# Fitting a helical minibinder to a ZapA family protein

The site on this cell division ZapA family protein from Eubacteriales posed a problem of mixed chemistry: nonpolar side chains lay among lysines and acidic residues. A binder had to cover the greasy surface while leaving the charges with water or a suitable partner. The starting design was a 63-residue minibinder with three helices.

Target sequence: MINDIIEIKLNGKTYRARLDMGAIAAAQFDVQKVKENMTVVEMFDSIKKENYKVINSLIIESIKRCHPQLTTEDILEDMKLKEKSVIMGQVAELIKASLPIDEDKKKEME

Starting binder sequence: SVIEEALELYRRASKSARNKEEREIIKAMVKAYIYLANPEYDEEDVDEALRDLIERYKKEVES

Computed backbone of the complex, before any changes:
């Protein structure tokens, strides 16, 4: 099992998601259509200001890494405003899983 | 707490960073993690905690 893949729940549906460099780059590209010259650092820094374009792009592109058949529109339909806190928690889990740190549990088993 | 966990994540992840750009990305990711886990947290408190951590491990971060 790959440690950087997590399961996230949107509107009662479960998706697998992976926030890798490909997902980050795709999210950056999408965000740059609205906010010129946004860097990866600036993108993550903007989350405190509840930049939903960034938050949504990170989740959507992470899901598309594991579900390449899904479109942005397909995933957006499951991202409800009433579930804002859940969605923000899912991004937090994605970020935690993506950090380049040791896999202490899995590595010990090898 | 969330901040204590996040500081440990930063410490471990920053050791894997090969240059300044990677360390800045990791710092921004950890900051975002803190804000997402505790959206009521004051921005100044988060920045202060990270500043204190970076100061303590300055050599390990700026290799």
């Amino acid at each position: 099992m790959i440690n950087d893949i997590i399961e996230i729940k949107l509107n009662g549906k479960t998706y697998r998601a992976r926030l890798d460099m490909g997902a980050i780059a795709a999210a950056q590209f999408d965000v740059q259509k609205v906010k010129e010259n946004m860097t990866v650092v600036e993108m993550f820094d903007s989350i405190k200001k509840e930049n939903y374009k960034v938050i949504n792009s990170l989740i959507i592109e992470s899901i598309k890494r594991c579900h390449p058949q899904l479109t942005t529109e397909d995933i957006l339909e499951d991202m409800k405003l009433k579930e804002k806190s859940v969605i923000m928690g899912q991004v937090a889990e994605l970020i935690k899983a993506s950090l380049p740190i040791d896999e202490d549990k899995k590595k010990e088993m090898e | 707490s969330v901040i204590e966990e996040a500081l440990e994540l930063y410490r471990r992840a920053s050791k894997s960073a090969r240059n300044k750009e990677e360390r800045e990305i990791i710092k921004a990711m950890v900051k975002a993690y803190i804000y997402l886990a505790n959206p009521e947290y004051d921005e100044e408190d988060v920045d202060e905690a990270l500043r204190d951590l970076i100061e303590r491990y300055k050599k390990e971060v700026e290799s």

All structures and effects on binding here were computed, from a model's assessment of the predicted interface, and none was measured. Each step modified the incumbent, the best design so far, and its changes were kept only if the result ranked better.

## Step 1: Glu24→Lys and Met29→Tyr

On binder helix 2, Glu24 grazed target Val41, while Met29 lay against target Phe44, Ile95 and Leu99. The variant ranked far worse than the starting design. It could not be placed reliably on the target. A rigid, hydroxyl-bearing ring may have fitted poorly where flexible methionine had been, though the charge reversal could also have contributed.

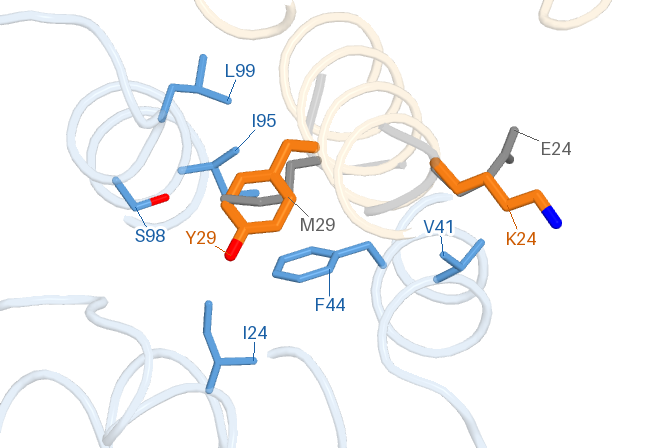
Met29→Tyr and Glu24→Lys near target Val41, Phe44, Ile95 and Leu99, with old side chains gray, new ones orange and target residues blue. Here and below, any dashes link polar atoms that lie close in one sampled model; the discussion ignores those that don't recur across predictions.

## Step 2: Leu9→Val and Val30→Glu

Binder Leu9, on helix 1, touched target Lys96 and Leu99, and Val30 met the same leucine from helix 2. This design was predicted to bind more weakly. The binder shifted: Val9 kept only Leu99, Glu30 hardly reached it, and binder Ser16 lost its packing and hydrogen bond to target Pro100. Less hydrocarbon and a new charge probably made a poorer cover for Leu99.

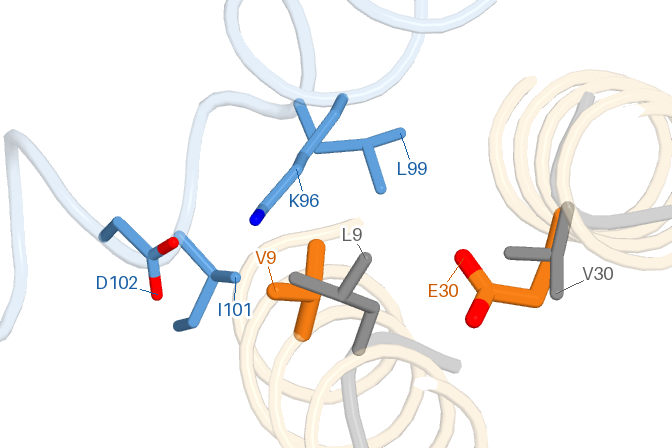
Leu9→Val and Val30→Glu beside target Lys96 and Leu99.

## Step 3: Tyr35→Phe and Glu43→Ala

Tyr35 on binder helix 2 and Glu43 on helix 3 both rested against target Lys48. The ranking was essentially unchanged. Phe35 reached target Ile47 and Glu50 as well as Lys48, while Ala43 nearly lost touch, so gains and losses may have cancelled.

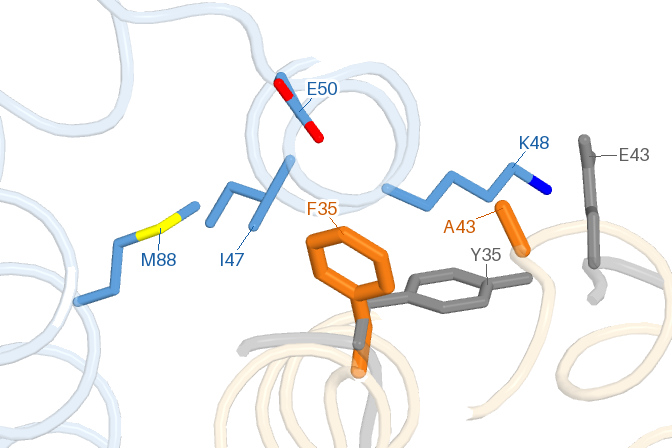
Tyr35→Phe and Glu43→Ala with target Ile47, Lys48 and Glu50.

## Step 4: Ala13→Val and Ile26→Lys

Binder Ala13 sat against target Leu99 and Pro100, and Ile26 also met that proline. The modelled interface deteriorated. Val13 only brushed the pair, Lys26 found no stable partner, and binder Ser16 lost its hydrogen bond to the Pro100 backbone. This target loop seemed to need a close nonpolar fit, which either change could have disturbed.

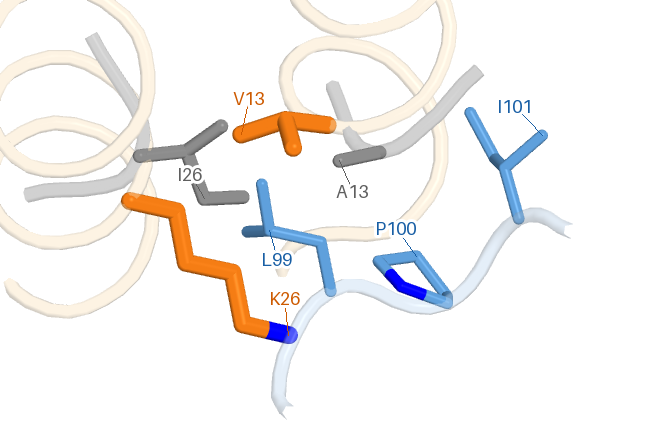
Ala13→Val and Ile26→Lys by target Leu99, Pro100 and Ile101.

## Step 5: Ala28→Leu and Tyr35→Arg

Binder Ala28 contacted target Val41, and Tyr35 lay along target Lys48. The calculation disfavored the pair. Leu28 kept Val41, and Arg35 kept Lys48 while adding a salt bridge to target Asp45. However, binder Ile25 and Ala32 came away from target Val40 and Ile47, respectively. The new ion pair perhaps failed to repay that lost packing.

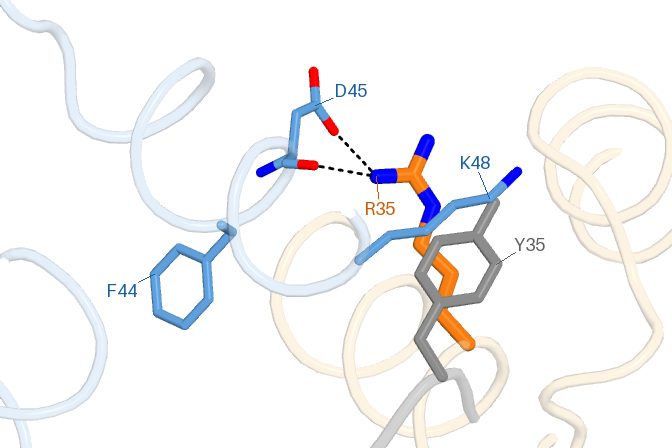
Tyr35→Arg with target Phe44, Asp45 and Lys48.

## Step 6: Ile26→Trp, Ala32→Leu and Tyr41→Phe

Binder Ile26 touched target Pro100, Ala32 touched target Phe44 and Ile47, and the loop residue Tyr41 had no lasting contact. The variant was expected to be a weaker binder. Trp26 added target Leu99 and Leu32 added target Ile95, but binder Ala13 lost its packing and Ser16 its hydrogen bond. Extra bulk on helix 2 may have propped helix 1 away.

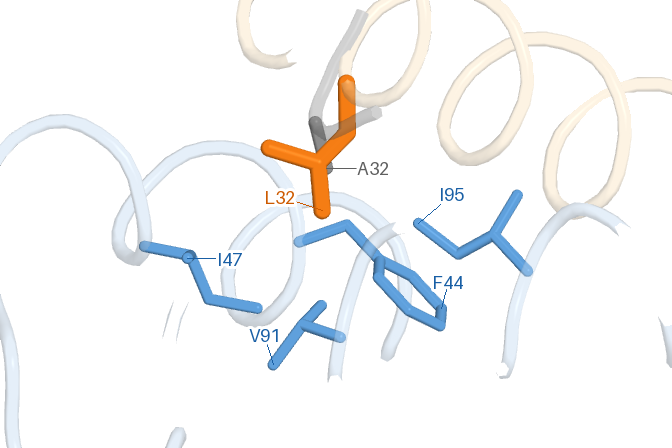
Ala32→Leu among target Phe44, Ile47, Val91 and Ile95.

## Step 7: Ala28→Gly and Tyr35→Leu

These changes removed the methyl that met target Val41 and the ring that met target Lys48. The design ranked about level with the incumbent. Gly28 skimmed target Phe44, and Leu35 still lay against Lys48, suggesting that an aliphatic group could also cover the lysine's hydrocarbon stem.

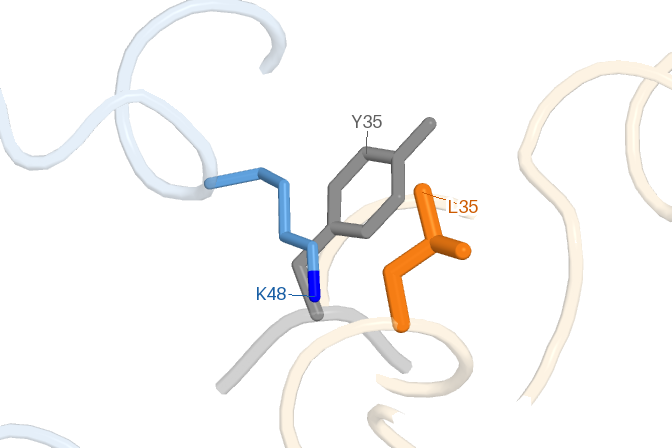
Tyr35→Leu next to target Lys48.

## Step 8: Met29→Leu and Tyr35→Leu

Binder Met29 nestled among target Phe44, Ile95 and Leu99, with Tyr35 on target Lys48. Predicted binding stayed about the same. Both leucines preserved those contacts, so position 29 apparently accepted another nonpolar chain of similar size and did not need sulfur.

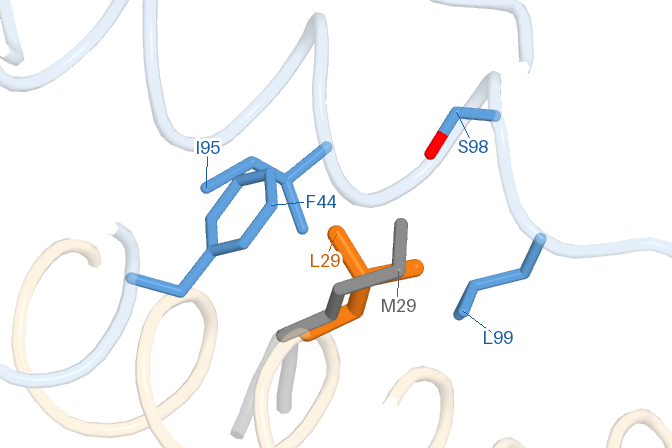
Met29→Leu among target Phe44, Ile95 and Leu99.

## Step 9: Ile25→Leu, Tyr33→Lys and Leu36→Gln

Along binder helix 2, Ile25 met target Val40, Tyr33 met target Ala92 and Lys96, and Leu36 met target Ile47, Met88, Val91 and Ala92. The variant was predicted to bind far more weakly. No trustworthy bound arrangement emerged. Polar groups at 33 and 36 would plausibly be costly to bury, with Lys33 also facing a like charge.

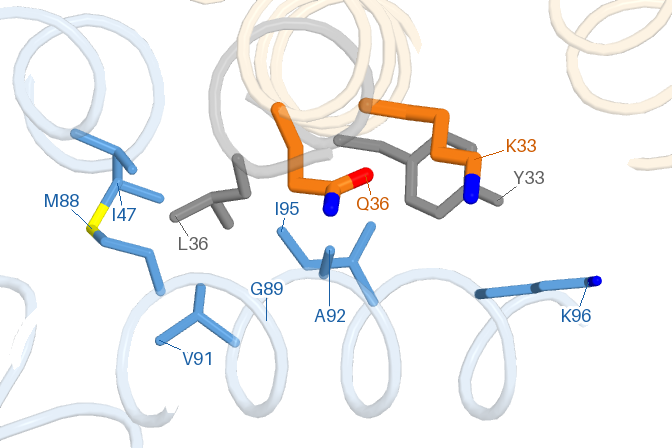
Leu36→Gln and Tyr33→Lys with target Ile47, Met88, Val91, Ala92 and Lys96.

## Step 10: Arg12→Asp and Ala13→Phe

On binder helix 1, Arg12 leaned on target Ile101, and Ala13 on target Leu99 and Pro100. The result ranked worse. Asp12 made no persistent contact, Phe13 kept only Pro100, and binder Ser16 and Ile26 both left that proline. The large ring may have crowded its neighbors off the loop, although its effect was not isolated.

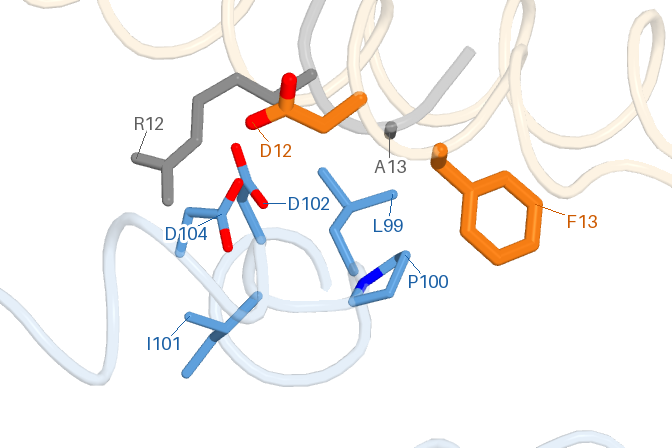
Arg12→Asp and Ala13→Phe near target Leu99, Pro100 and Ile101.

## Step 11: Ile25→Tyr, Ala32→Arg and Tyr33→Ile

Binder Ile25 touched target Val40, Ala32 faced target Phe44 and Ile47, and Tyr33 covered target Ala92 and Lys96. The calculation strongly disfavored this combination. The complex was too uncertain for contacts to be read. Forcing a long, charged arginine into alanine's nonpolar space was one likely cause.

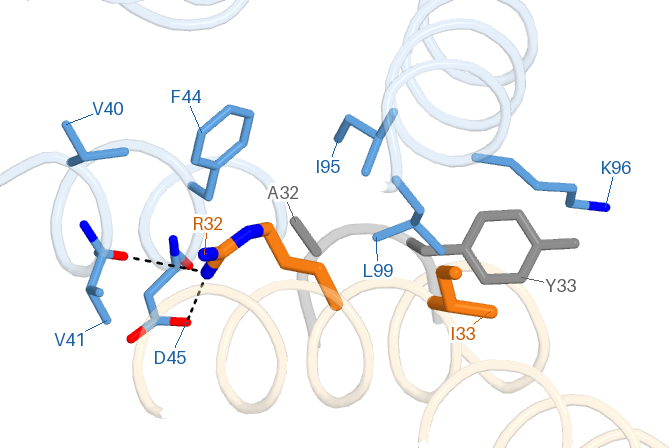
Ala32→Arg and Tyr33→Ile with target Phe44, Asp45, Ile95 and Lys96.

## Step 12: Tyr35→Phe and Ala37→Met

Near the end of binder helix 2, Tyr35 rested on target Lys48, and Ala37 scarcely reached target Ala92. The modelled interface improved, and this design replaced the start as the incumbent. Phe35 held Lys48, while Met37 settled against Ala92. Methionine's longer nonpolar reach was a plausible explanation, but neither change was tested alone.

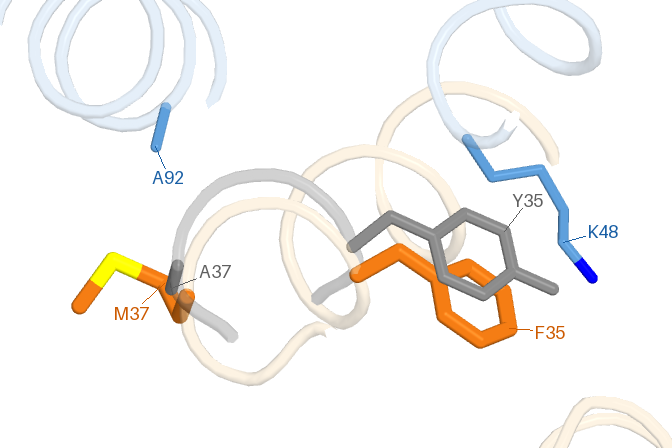
Tyr35→Phe and Ala37→Met beside target Lys48 and Ala92.

## Step 13: Arg12→Asn and Tyr33→Phe

In the new incumbent, binder Arg12 touched target Ile101 and formed a salt bridge and a backbone hydrogen bond with target Glu103. Binder Tyr33 covered target Ala92 and Lys96. The calculation showed no clear preference. Phe33 kept both partners, suggesting that the hydroxyl was dispensable. Asn12 merely grazed target Pro100 and Asp102, and binder Ser16 lost its hydrogen bond, with no evident net cost.

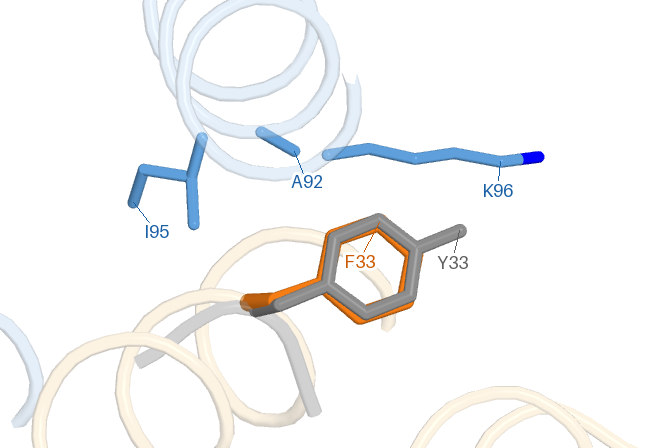
Tyr33→Phe with target Ala92, Ile95 and Lys96.

## Step 14: Lys31→Gly, Tyr33→Phe and Val46→Ala

Binder Lys31 brushed target Asp45, Tyr33 lay on target Ala92 and Lys96, and Val46 on helix 3 had no regular partner. The variant was predicted to bind more tightly, and all three changes were carried forward. Phe33 retained the ring's contacts, Ala46 met target Lys48, and Gly31 just reached it. Binder Phe35 gained target Ile47 and Glu50, although binder Glu43 lost a salt bridge to Lys48. Trimming side chains may have let this region sit closer.

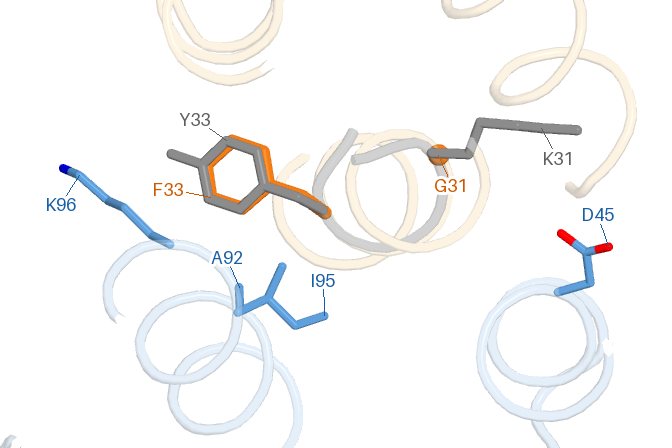
Tyr33→Phe and Lys31→Gly with target Asp45, Ala92 and Lys96.

## Step 15: Arg12→Asn and Ser16→Ala

Binder Arg12 lay against target Ile101, and Ser16 touched target Pro100, without a hydrogen bond in this incumbent. The ranking held about steady. Asn12 met target Lys105 and Ala16 stayed on Pro100, so the serine hydroxyl seemed to matter little here.

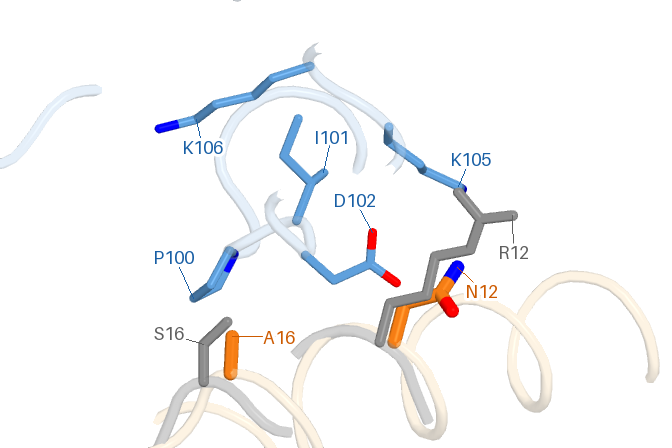
Arg12→Asn and Ser16→Ala near target Pro100, Ile101 and Lys105.

## Step 16: Leu9→Trp and Lys15→Gln

Binder Leu9 contacted target Lys96 and Leu99, while Lys15 sat near the like charge of target Lys105. This design was expected to be a much weaker binder. Trp9 kept Leu99 and traded Lys96 for target Ile95, and Gln15 had no consistent contact. The indole may have been too bulky, but these modest differences did not explain so large a drop.

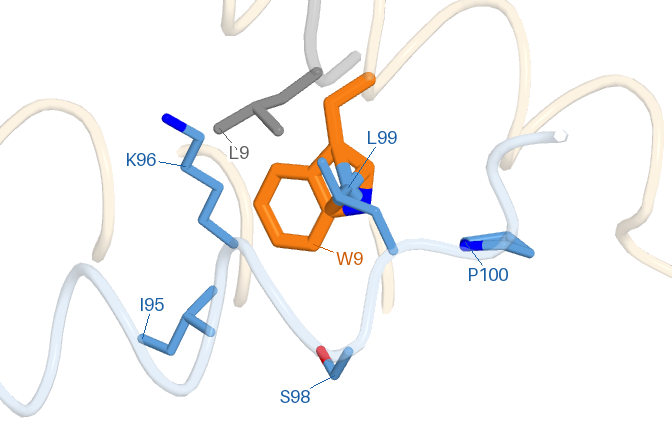
Leu9→Trp among target Ile95, Lys96 and Leu99.

## Step 17: Arg12→Glu and Ala46→Val

Binder Arg12 touched target Ile101, and Ala46, here returned to its original valine, touched target Lys48. The calculation favored the variant, which became the incumbent. Glu12 lay against Ile101 and target Lys105, and Val46 kept Lys48. Binder Glu8 and Leu9 gained target Met109, and binder Ala28 gained target Phe44. A negative charge near Lys105 may have helped draw that target helix in, though no salt bridge to it appeared and valine could have shared the credit.

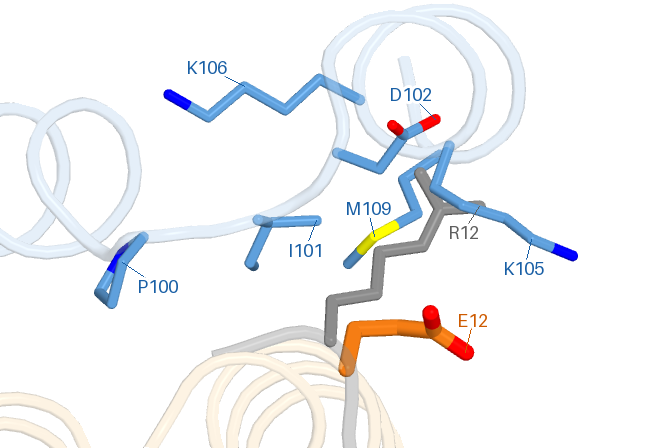
Arg12→Glu with target Ile101, Lys105 and Met109.

## Step 18: Leu9→Met and Leu36→Ala

Binder Leu9 met target Lys96, Leu99 and Met109, and Leu36 sat among target Ile47, Ile55, Met88, Val91 and Ala92. The modelled interface deteriorated. Met9 exchanged Met109 for target Ile95, while Ala36 reached only Met88 and Ala92. An underfilled hydrophobic pocket was a likely contributor.

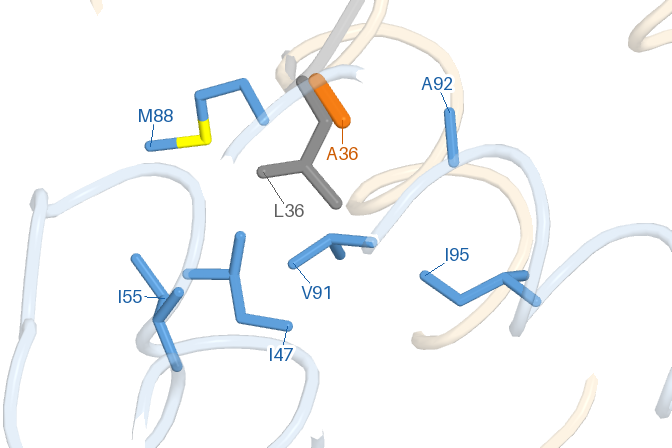
Leu36→Ala among target Ile47, Ile55, Met88, Val91 and Ala92.

## Step 19: Glu12→Gly and Phe33→Met

Binder Glu12 contacted target Ile101 and Lys105, and Phe33 covered target Ala92 and Lys96. The variant ranked worse than the incumbent. Met33 kept the ring's partners, but Gly12 only skimmed target Pro100 and Asp102. Binder helix 1 lost target Met109 and the Ser16 hydrogen bond, although its Lys15 gained a salt bridge to Asp102. Glycine may have loosened this helix as well as removing contact surface.

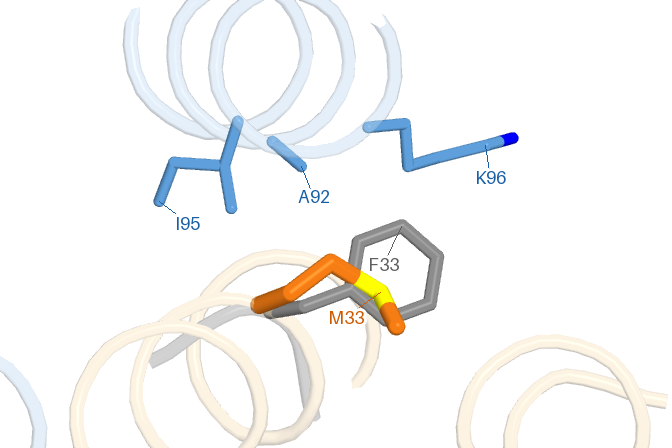
Phe33→Met beside target Ala92, Ile95 and Lys96.

## The final design

The best design came from step 17. It carried Arg12→Glu, Lys31→Gly, Tyr33→Phe, Tyr35→Phe and Ala37→Met, ranked far better than the start, and had a confidently predicted interface.

Final binder sequence: SVIEEALELYREASKSARNKEEREIIKAMVGAFIFLMNPEYDEEDVDEALRDLIERYKKEVES

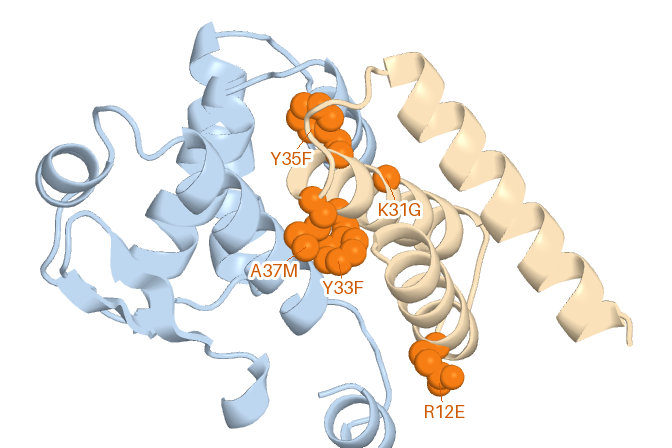
The whole final complex, with the target pale blue, the binder pale orange and side chains that differ from the start as orange spheres.

## What the target wanted from a binder

The predictions favored a closely fitted nonpolar face on binder helix 2, although changes came in groups and single-position preferences remained inferences. Leu36 filled the pocket around target Ile47 and Val91, and methionine or leucine at 29 covered target Phe44, Ile95 and Leu99. An aromatic ring at 33 and methionine at 37 met target Ala92, while phenylalanine at 35 lay along target Lys48.

Around target Leu99 and Pro100, the calculation favored keeping binder Leu9, Ala13 and Ile26. Polar residues suited the rim, where binder Glu5 paired with target Lys96, Glu43 with target Lys49 and Asp47 with target Lys48, and Glu12 lay beside target Lys105. Binder Ser16 often lost its hydrogen bond in disfavored designs, yet that bond was not indispensable.

The predictions went against designs that added bulk at binder positions 9, 13, 29 or 32, put charged or strongly polar groups at 26, 30, 32, 33 or 36, or shrank Leu36. New salt bridges did not rescue the designs that gained them while losing nonpolar packing.